Client: The target is a large polyvalent protein-associated domain-containing protein, possibly just one domain of it: MSKEANEVVLCVSNAYQKKFYLNENFNGLPQSIRDELKIMCVIYTEDIGGVLELVYDEAGNLELRTSCKEGDFCYDEIGSVLKIKQLRNEKRELLEALEMYYKVLYLGEGLEALDEEEKDE

The starting binder is a nanobody: QVQLQESGGGLVQAGGSLRLSCAASGFSMISDAMGWYRQAPGKEREFVAWIDASGKTNYADSVKGRFTISRDNAKNTVYLQMNSLKPEDTAVYYCARIDFRGPRVAAYWGQGTQVTVSS

Co-folded model of the target and the binder:
């Protein structure tokens, strides 16, 4: 229910409201990443139902938190767990990119020191 | 070809100002985060400022209130206005394109421009 003071919500997909919300502080993400994120989250809640929330913890790790409203006896808790596992595997590159964006730009972690020089040719 | 070219460095007395420019070629920066980093002799490269595609900015504590990053997407150029310069600001300043589209952060660096602040 309540968020810890040091956590930052990235986005929410809510099957009960049939809505997706992206935190406005992340409008600087590349459009392709924002689109892929929306598609991933909306497909999840269309398939599984409930609510999917992506949240950065204090260390900048991205957590996929699922929930259902009280009294939703049709919610497939086992299917939720299995689907989240599948998403973490299939969307690993997207999730890693989202974590690095936050860690570098918001937490001030340094760039990997020996990243590639400008590539010419 | 993708290139970043810094300019505007030089020698300045403490308390003075400089404006650095970073012209990008071979790509459009409109969707990218761009930044300035600096490296003093014998030290690791350190963060100075960044500006993302939406115009949101962030600064290292040591430069807040003195430095301003900005972008002009029509000119494909990012700027660093440096005011109230101190000797400890002496460093090579690098422009960076920060690419988050892959599983690892990729930074593309310019060649750097020397800023020297004399006391």
């Amino acid at each position: 229910m309540s968020k810890e003071a040091n956590e930052v919500v990235l986005c929410v997909s809510n099957a009960y409201q049939k809505k997706f919300y992206l935190n406005e502080n992340f409008n600087g993400l590349p459009q392709s990443i924002r689109d892929e994120l929306k598609i991933m989250c909306v497909i999840y809640t269309e398939d599984i139902g409930g609510v999917l929330e992506l949240v950065y913890d204090e260390a900048g790790n991205l957590e996929l938190r699922t929930s259902c409203k009280e009294g939703d006896f049709c919610y497939d808790e086992i299917g939720s767990v299995l689907k989240i596992k599948q998403l973490r595997n299939e969307k690993r590159e997207l999730l890693e990119a989202l974590e690095m964006y936050y860690k570098v730009l918001y937490l001030g972690e340094g760039l990997e020191a020996l990243d590639e020089e400008e590539k010419d040719e | 070809q993708v290139q970043l070219q810094e300019s505007g460095g030089g020698l300045v007395q403490a308390g003075g100002s400089l404006r650095l420019s970073c012209a990008a070629s071979g790509f459009s920066m409109i969707s990218d985060a761009m930044g300035w980093y600096r490296q003093a002799p014998g030290k690791e490269r350190e963060f100075v400022a960044w500006i993302d595609a939406s115009g949101k900015t962030n600064y290292a504590d040591s430069v807040k209130g003195r430095f301003t990053i900005s972008r002009d997407n029509a000119k494909n150029t990012v700027y660093l206005q440096m005011n109230s310069l101190k000797p400890e600001d002496t460093a090579v300043y690098y422009c960076a394109r920060i690419d988050f589209r892959g599983p690892r952060v990729a930074a593309y660096w310019g060649q750097g421009t020397q800023v020297t602040v004399s006391s």

Where do they meet?

Consultant: The structures and binding effects here are all computed, not measured in a laboratory. Numbering runs sequentially along each chain, with no antibody scheme. The site centers on a target helix bearing E93, M100, Y101 and L105, flanked by loops around N27 and L111. The binder meets it with all three CDR loops and framework residues including Y37 and W109.

Client: Step 1 is S54K in CDR2, where the serine rests against target N27. What happens?

Consultant: Predicted affinity is lower, so the start remains the working design. The variant has no reliable pose, though a long, charged lysine may fit poorly beside that loop.

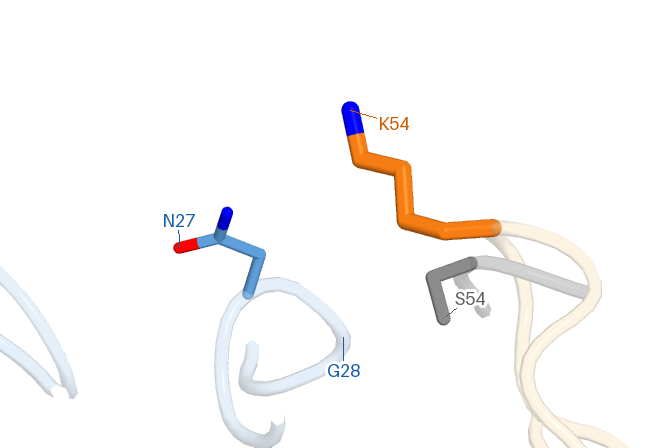
S54K beside target N27 and G28, with the old side chain gray, the new one orange and target residues blue. In every panel, a dashed line is a polar contact in that particular model; a bond that most other predictions lack is treated as absent in the text.

Client: Step 2 is A53R+Y108I. Binder A53 in CDR2 grazes target G28, and Y108 in CDR3 grazes target E117 and E118.

Consultant: The pair lowers predicted affinity and leaves the binding geometry uncertain. Arginine might crowd the target loop, but either substitution could be responsible.

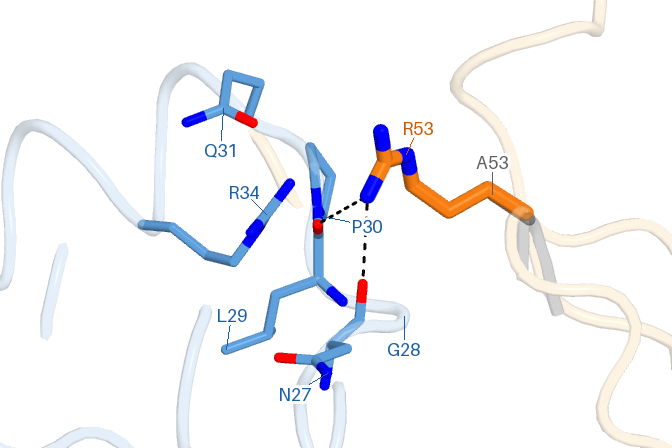
A53R near the target stretch from N27 to Q31, and R34.

Client: Step 3 is S54N+F100Y. The serine contacts target N27, while F100 in CDR3 lies against target Y101.

Consultant: Predicted affinity comes out lower, with no dependable pose. Tyrosine's hydroxyl could be costly to bury, although its effect cannot be separated from the asparagine's.

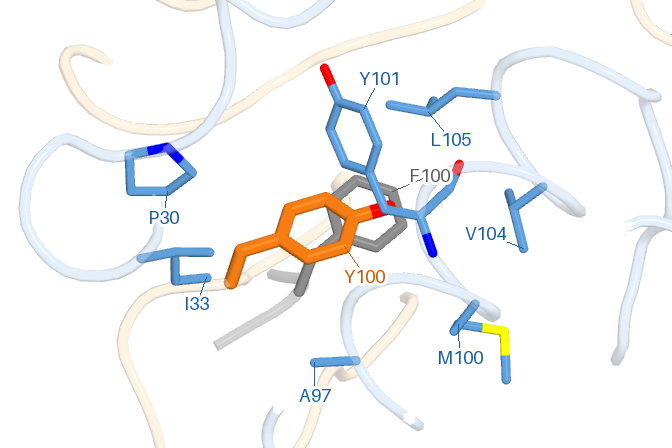
F100Y among target P30, I33, A97 and Y101.

Client: Step 4 is F100G alone, at that same contact with target Y101.

Consultant: This gives lower predicted affinity, and the binder cannot be placed with confidence. Glycine removes the ring and adds flexibility, probably sacrificing hydrophobic packing.

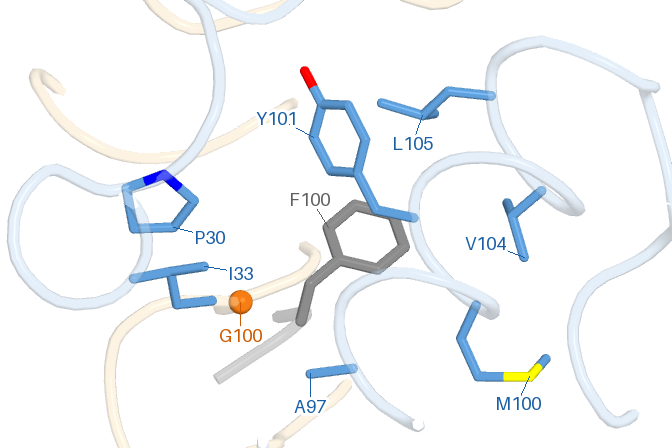
F100G laid onto the earlier design's pose, near target P30, I33, A97 and Y101.

Client: Step 5 is I98L+A106Y, both in CDR3. I98 touches target L105 and L111, while A106 has no lasting partner.

Consultant: Predicted affinity is higher, and this becomes the working design. Binder L98 brushes target V104, L105, L111 and L114, and the new tyrosine meets target E118. The pose shifts: binder Y37 gains a hydrogen bond to the target E109 backbone and contact with G110, while binder W50 loses its bond to the target L105 backbone but reaches V104. The reseating may explain the gain, though neither substitution can be credited alone.

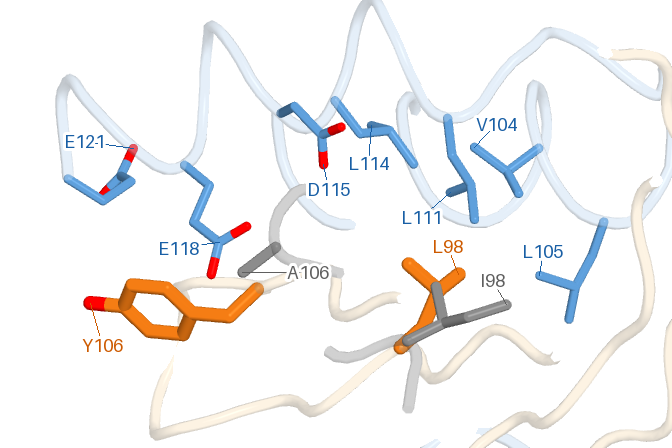
I98L+A106Y with target V104, L105, L111, L114 and E118.

Client: Step 6 is F100R. In the working design, the ring sits among target L29, P30, I33, A97 and Y101.

Consultant: Predicted affinity is far lower, and no trustworthy pose emerges. That pocket is largely nonpolar, so it probably cannot compensate for burying a charge.

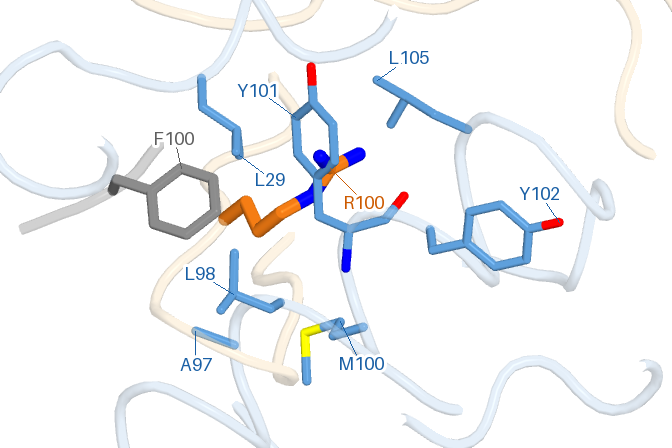
F100R laid onto the earlier design's pose, near target L29, A97 and Y101.

Client: Step 7 is S31Y+K56Q. S31 in CDR1 just reaches target P30, and K56 in CDR2 lies against target N25 and Y106.

Consultant: Together they lower predicted affinity. The tyrosine finds no stable partner, and the glutamine keeps only target N25. Elsewhere, binder Y108 gains target E117 while binder P103 loses target L94. Reduced packing may be the cost, but the substitutions are not separated.

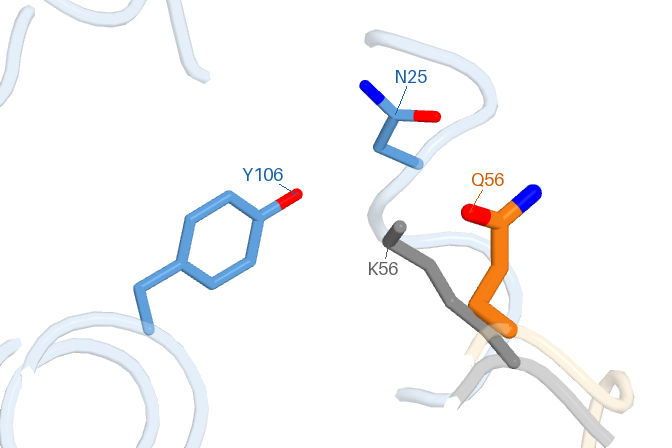
K56Q beside target N25 and Y106.

Client: Step 8 is R104Y in CDR3, where the arginine forms a salt bridge with target E93.

Consultant: The result is lower predicted affinity. Tyrosine makes no steady contact, and the pose moves. Binder F100 and G102 gain contacts along the helix, but binder A33 loses target L105, and Y37 loses target E109 and G110. The charge pair may have helped hold the binder's orientation.

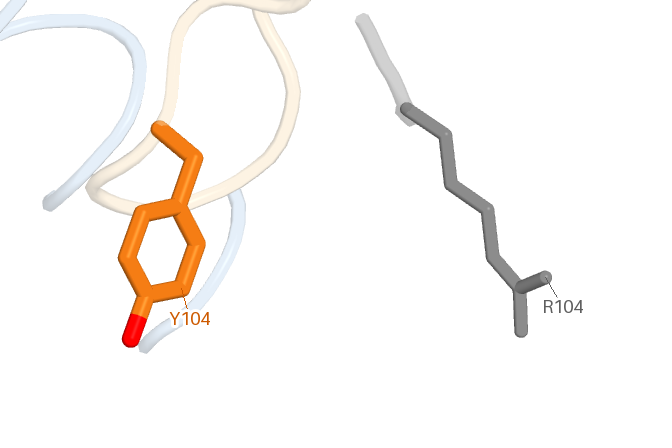
R104Y with the old binder laid onto the new pose, and no target residue close enough to draw.

Client: Step 9 is A33L in CDR1. The alanine sits against target L105.

Consultant: Here predicted affinity is far lower. There is no reliable pose to inspect, but alanine plausibly fills a space too tight for leucine.

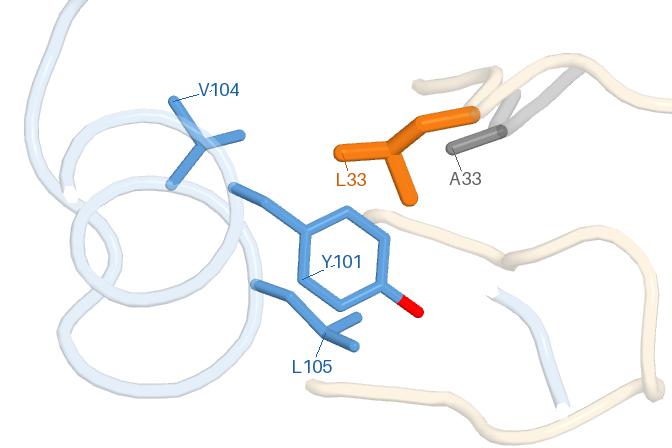
A33L near target Y101, V104 and L105.

Client: Step 10 is A107Q in CDR3, where the alanine contacts target L111 and L114.

Consultant: Predicted affinity is lower. Glutamine only skims target L111 and D115, and the pose shifts, separating binder P103 from target L94 and breaking the salt bridge from binder R104 to target E93. A longer, polar side chain seems ill suited to these leucines.

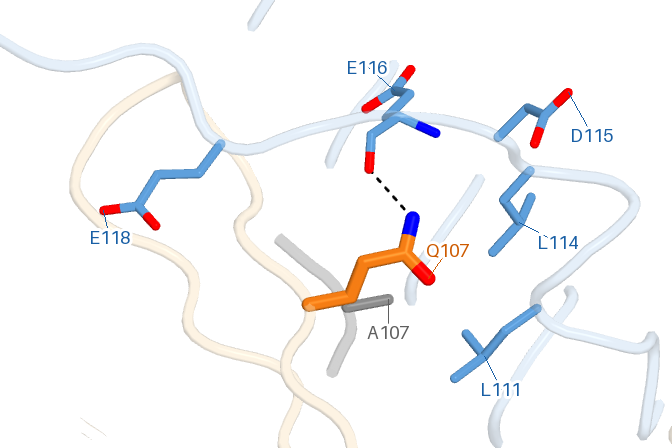
A107Q with target L111, L114 and D115.

Client: Step 11 is V105L in CDR3. The valine touches target A97 and M100.

Consultant: Predicted affinity is far higher, so the substitution joins the working design. Leucine keeps both contacts and adds target Y101 and L114, although binder K56 loses target Y106. Its extra reach probably fills hydrophobic space between the helix and the following loop.

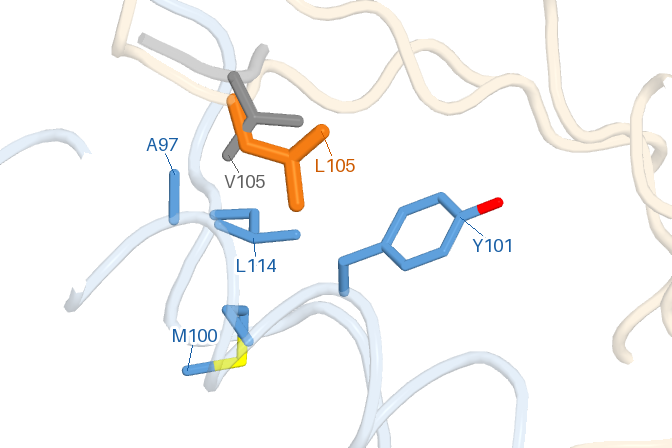
V105L among target A97, M100, Y101 and L114.

Client: Step 12 is P103D in CDR3, where the proline rests on target E93 and L94.

Consultant: With higher predicted affinity, this is carried forward. Aspartate keeps both contacts, and binder K56 regains target Y106. Yet the new negative charge sits near target E36, which should repel it, so the contacts do not readily explain the gain.

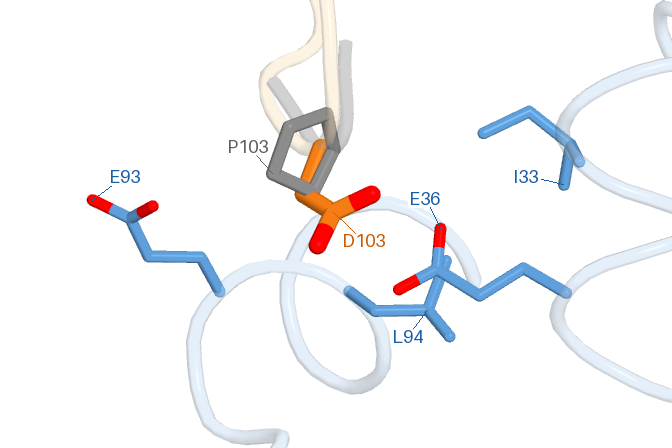
P103D near target I33, E36, E93 and L94.

Client: Step 13 is D103F+Y108V. The aspartate touches target E93 and L94 near E36, and binder Y108 currently has no steady partner.

Consultant: Predicted affinity is lower than the working design's. Phenylalanine contacts target I33, E36, E93 and L94, and valine stays unengaged. However, binder R104 loses target E93, and binder L105 loses target A97. The ring may displace its neighbors, though the valine could also contribute.

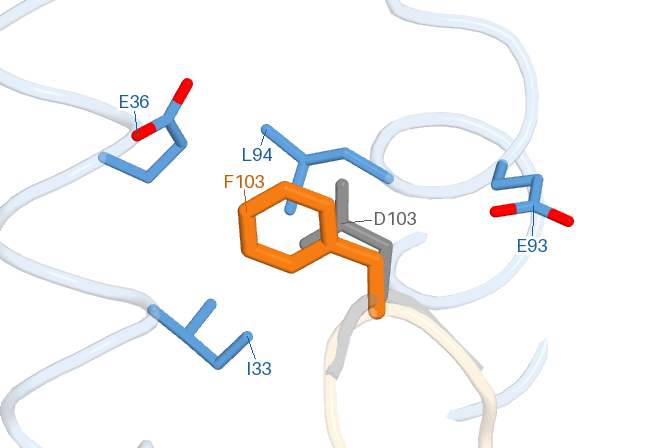
D103F near target I33, E36, E93 and L94.

Client: Step 14 is R101K, at a CDR3 arginine with no persistent target contact.

Consultant: Predicted affinity is essentially unchanged, and the working design keeps arginine. Lysine is equally unengaged and preserves the charge, which likely explains the tie.

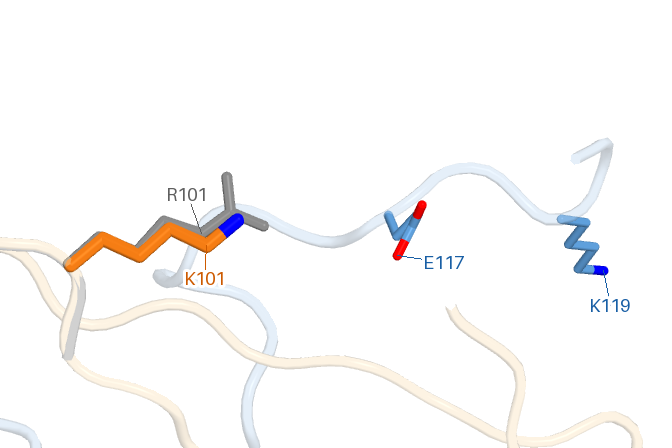
R101K with target E117 and K119.

Client: Step 15 is S54A+A107G. The serine now lightly touches target N27 and G28, and the alanine lies against target L111 and L114.

Consultant: Predicted affinity is higher, and both enter the working design. Binder A54 settles against target N27, while G107 skims target L111, L114 and D115. Binder Y37 trades contact with target L111 for E109 and G110, and binder Y108 gains a hydrogen bond to target E117. Smaller residues may let their neighbors seat better, but their separate shares are unknown.

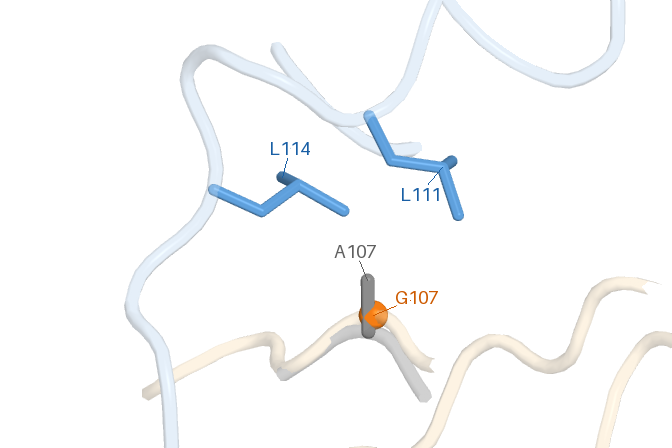
A107G beside target L111 and L114.

Client: Step 16 is W50V in CDR2. The tryptophan touches target V104, L105 and L111 and hydrogen bonds to the V104 backbone.

Consultant: That lowers predicted affinity. Valine retains only target L105, and binder Y37 returns to target L111, losing G110 and its hold on E109. Tryptophan's broad ring and hydrogen bond donor probably both matter, and valine offers neither.

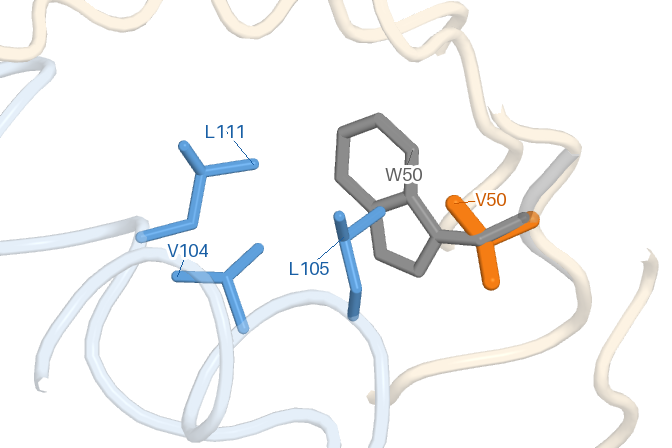
W50V with target V104, L105 and L111.

Client: Which design ranks best overall?

Consultant: The one from step 15, carrying S54A+I98L+P103D+V105L+A106Y+A107G. Its predicted affinity is far higher than the start's, and its interface is confidently modelled. Its sequence is: QVQLQESGGGLVQAGGSLRLSCAASGFSMISDAMGWYRQAPGKEREFVAWIDAAGKTNYADSVKGRFTISRDNAKNTVYLQMNSLKPEDTAVYYCARLDFRGDRLYGYWGQGTQVTVSS

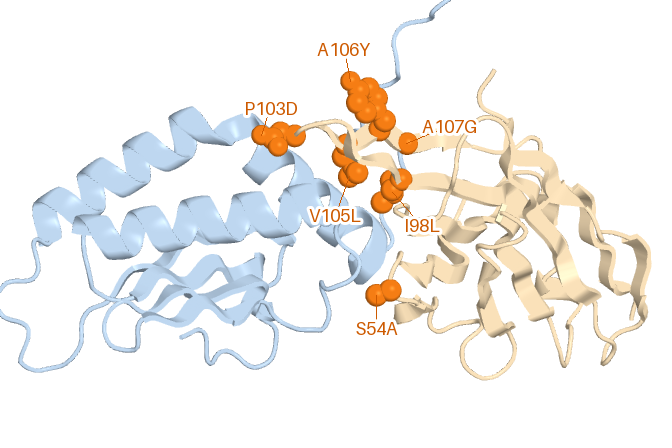
The whole final complex, with the target pale blue, the binder pale orange and side chains that differ from the start as orange spheres.

Client: What does this target want from a binder?

Consultant: The predictions favor closely fitted hydrophobic side chains along the target helix. Binder F100 occupies the pocket by target I33 and Y101, leucine at binder 105 spans from target A97 to L114, and binder W50 covers target V104 and L105. They also favor small residues at binder 33, 54 and 107, though A54 and G107 are supported only as a pair, as are binder L98 and Y106.

Polar contacts surround that core in the final model. Binder Y37, W50 and N58 hydrogen bond to target backbone, while binder R101 and R104 form salt bridges with target E117 and D115, respectively. Aspartate is favored at binder 103, for unclear reasons.

On the binder, the predictions argue most strongly against arginine at 100 and bulk at 33. They also disfavor removing the rings at 50 or 100, placing long polar side chains at 54 or 107, and trading R104 for tyrosine.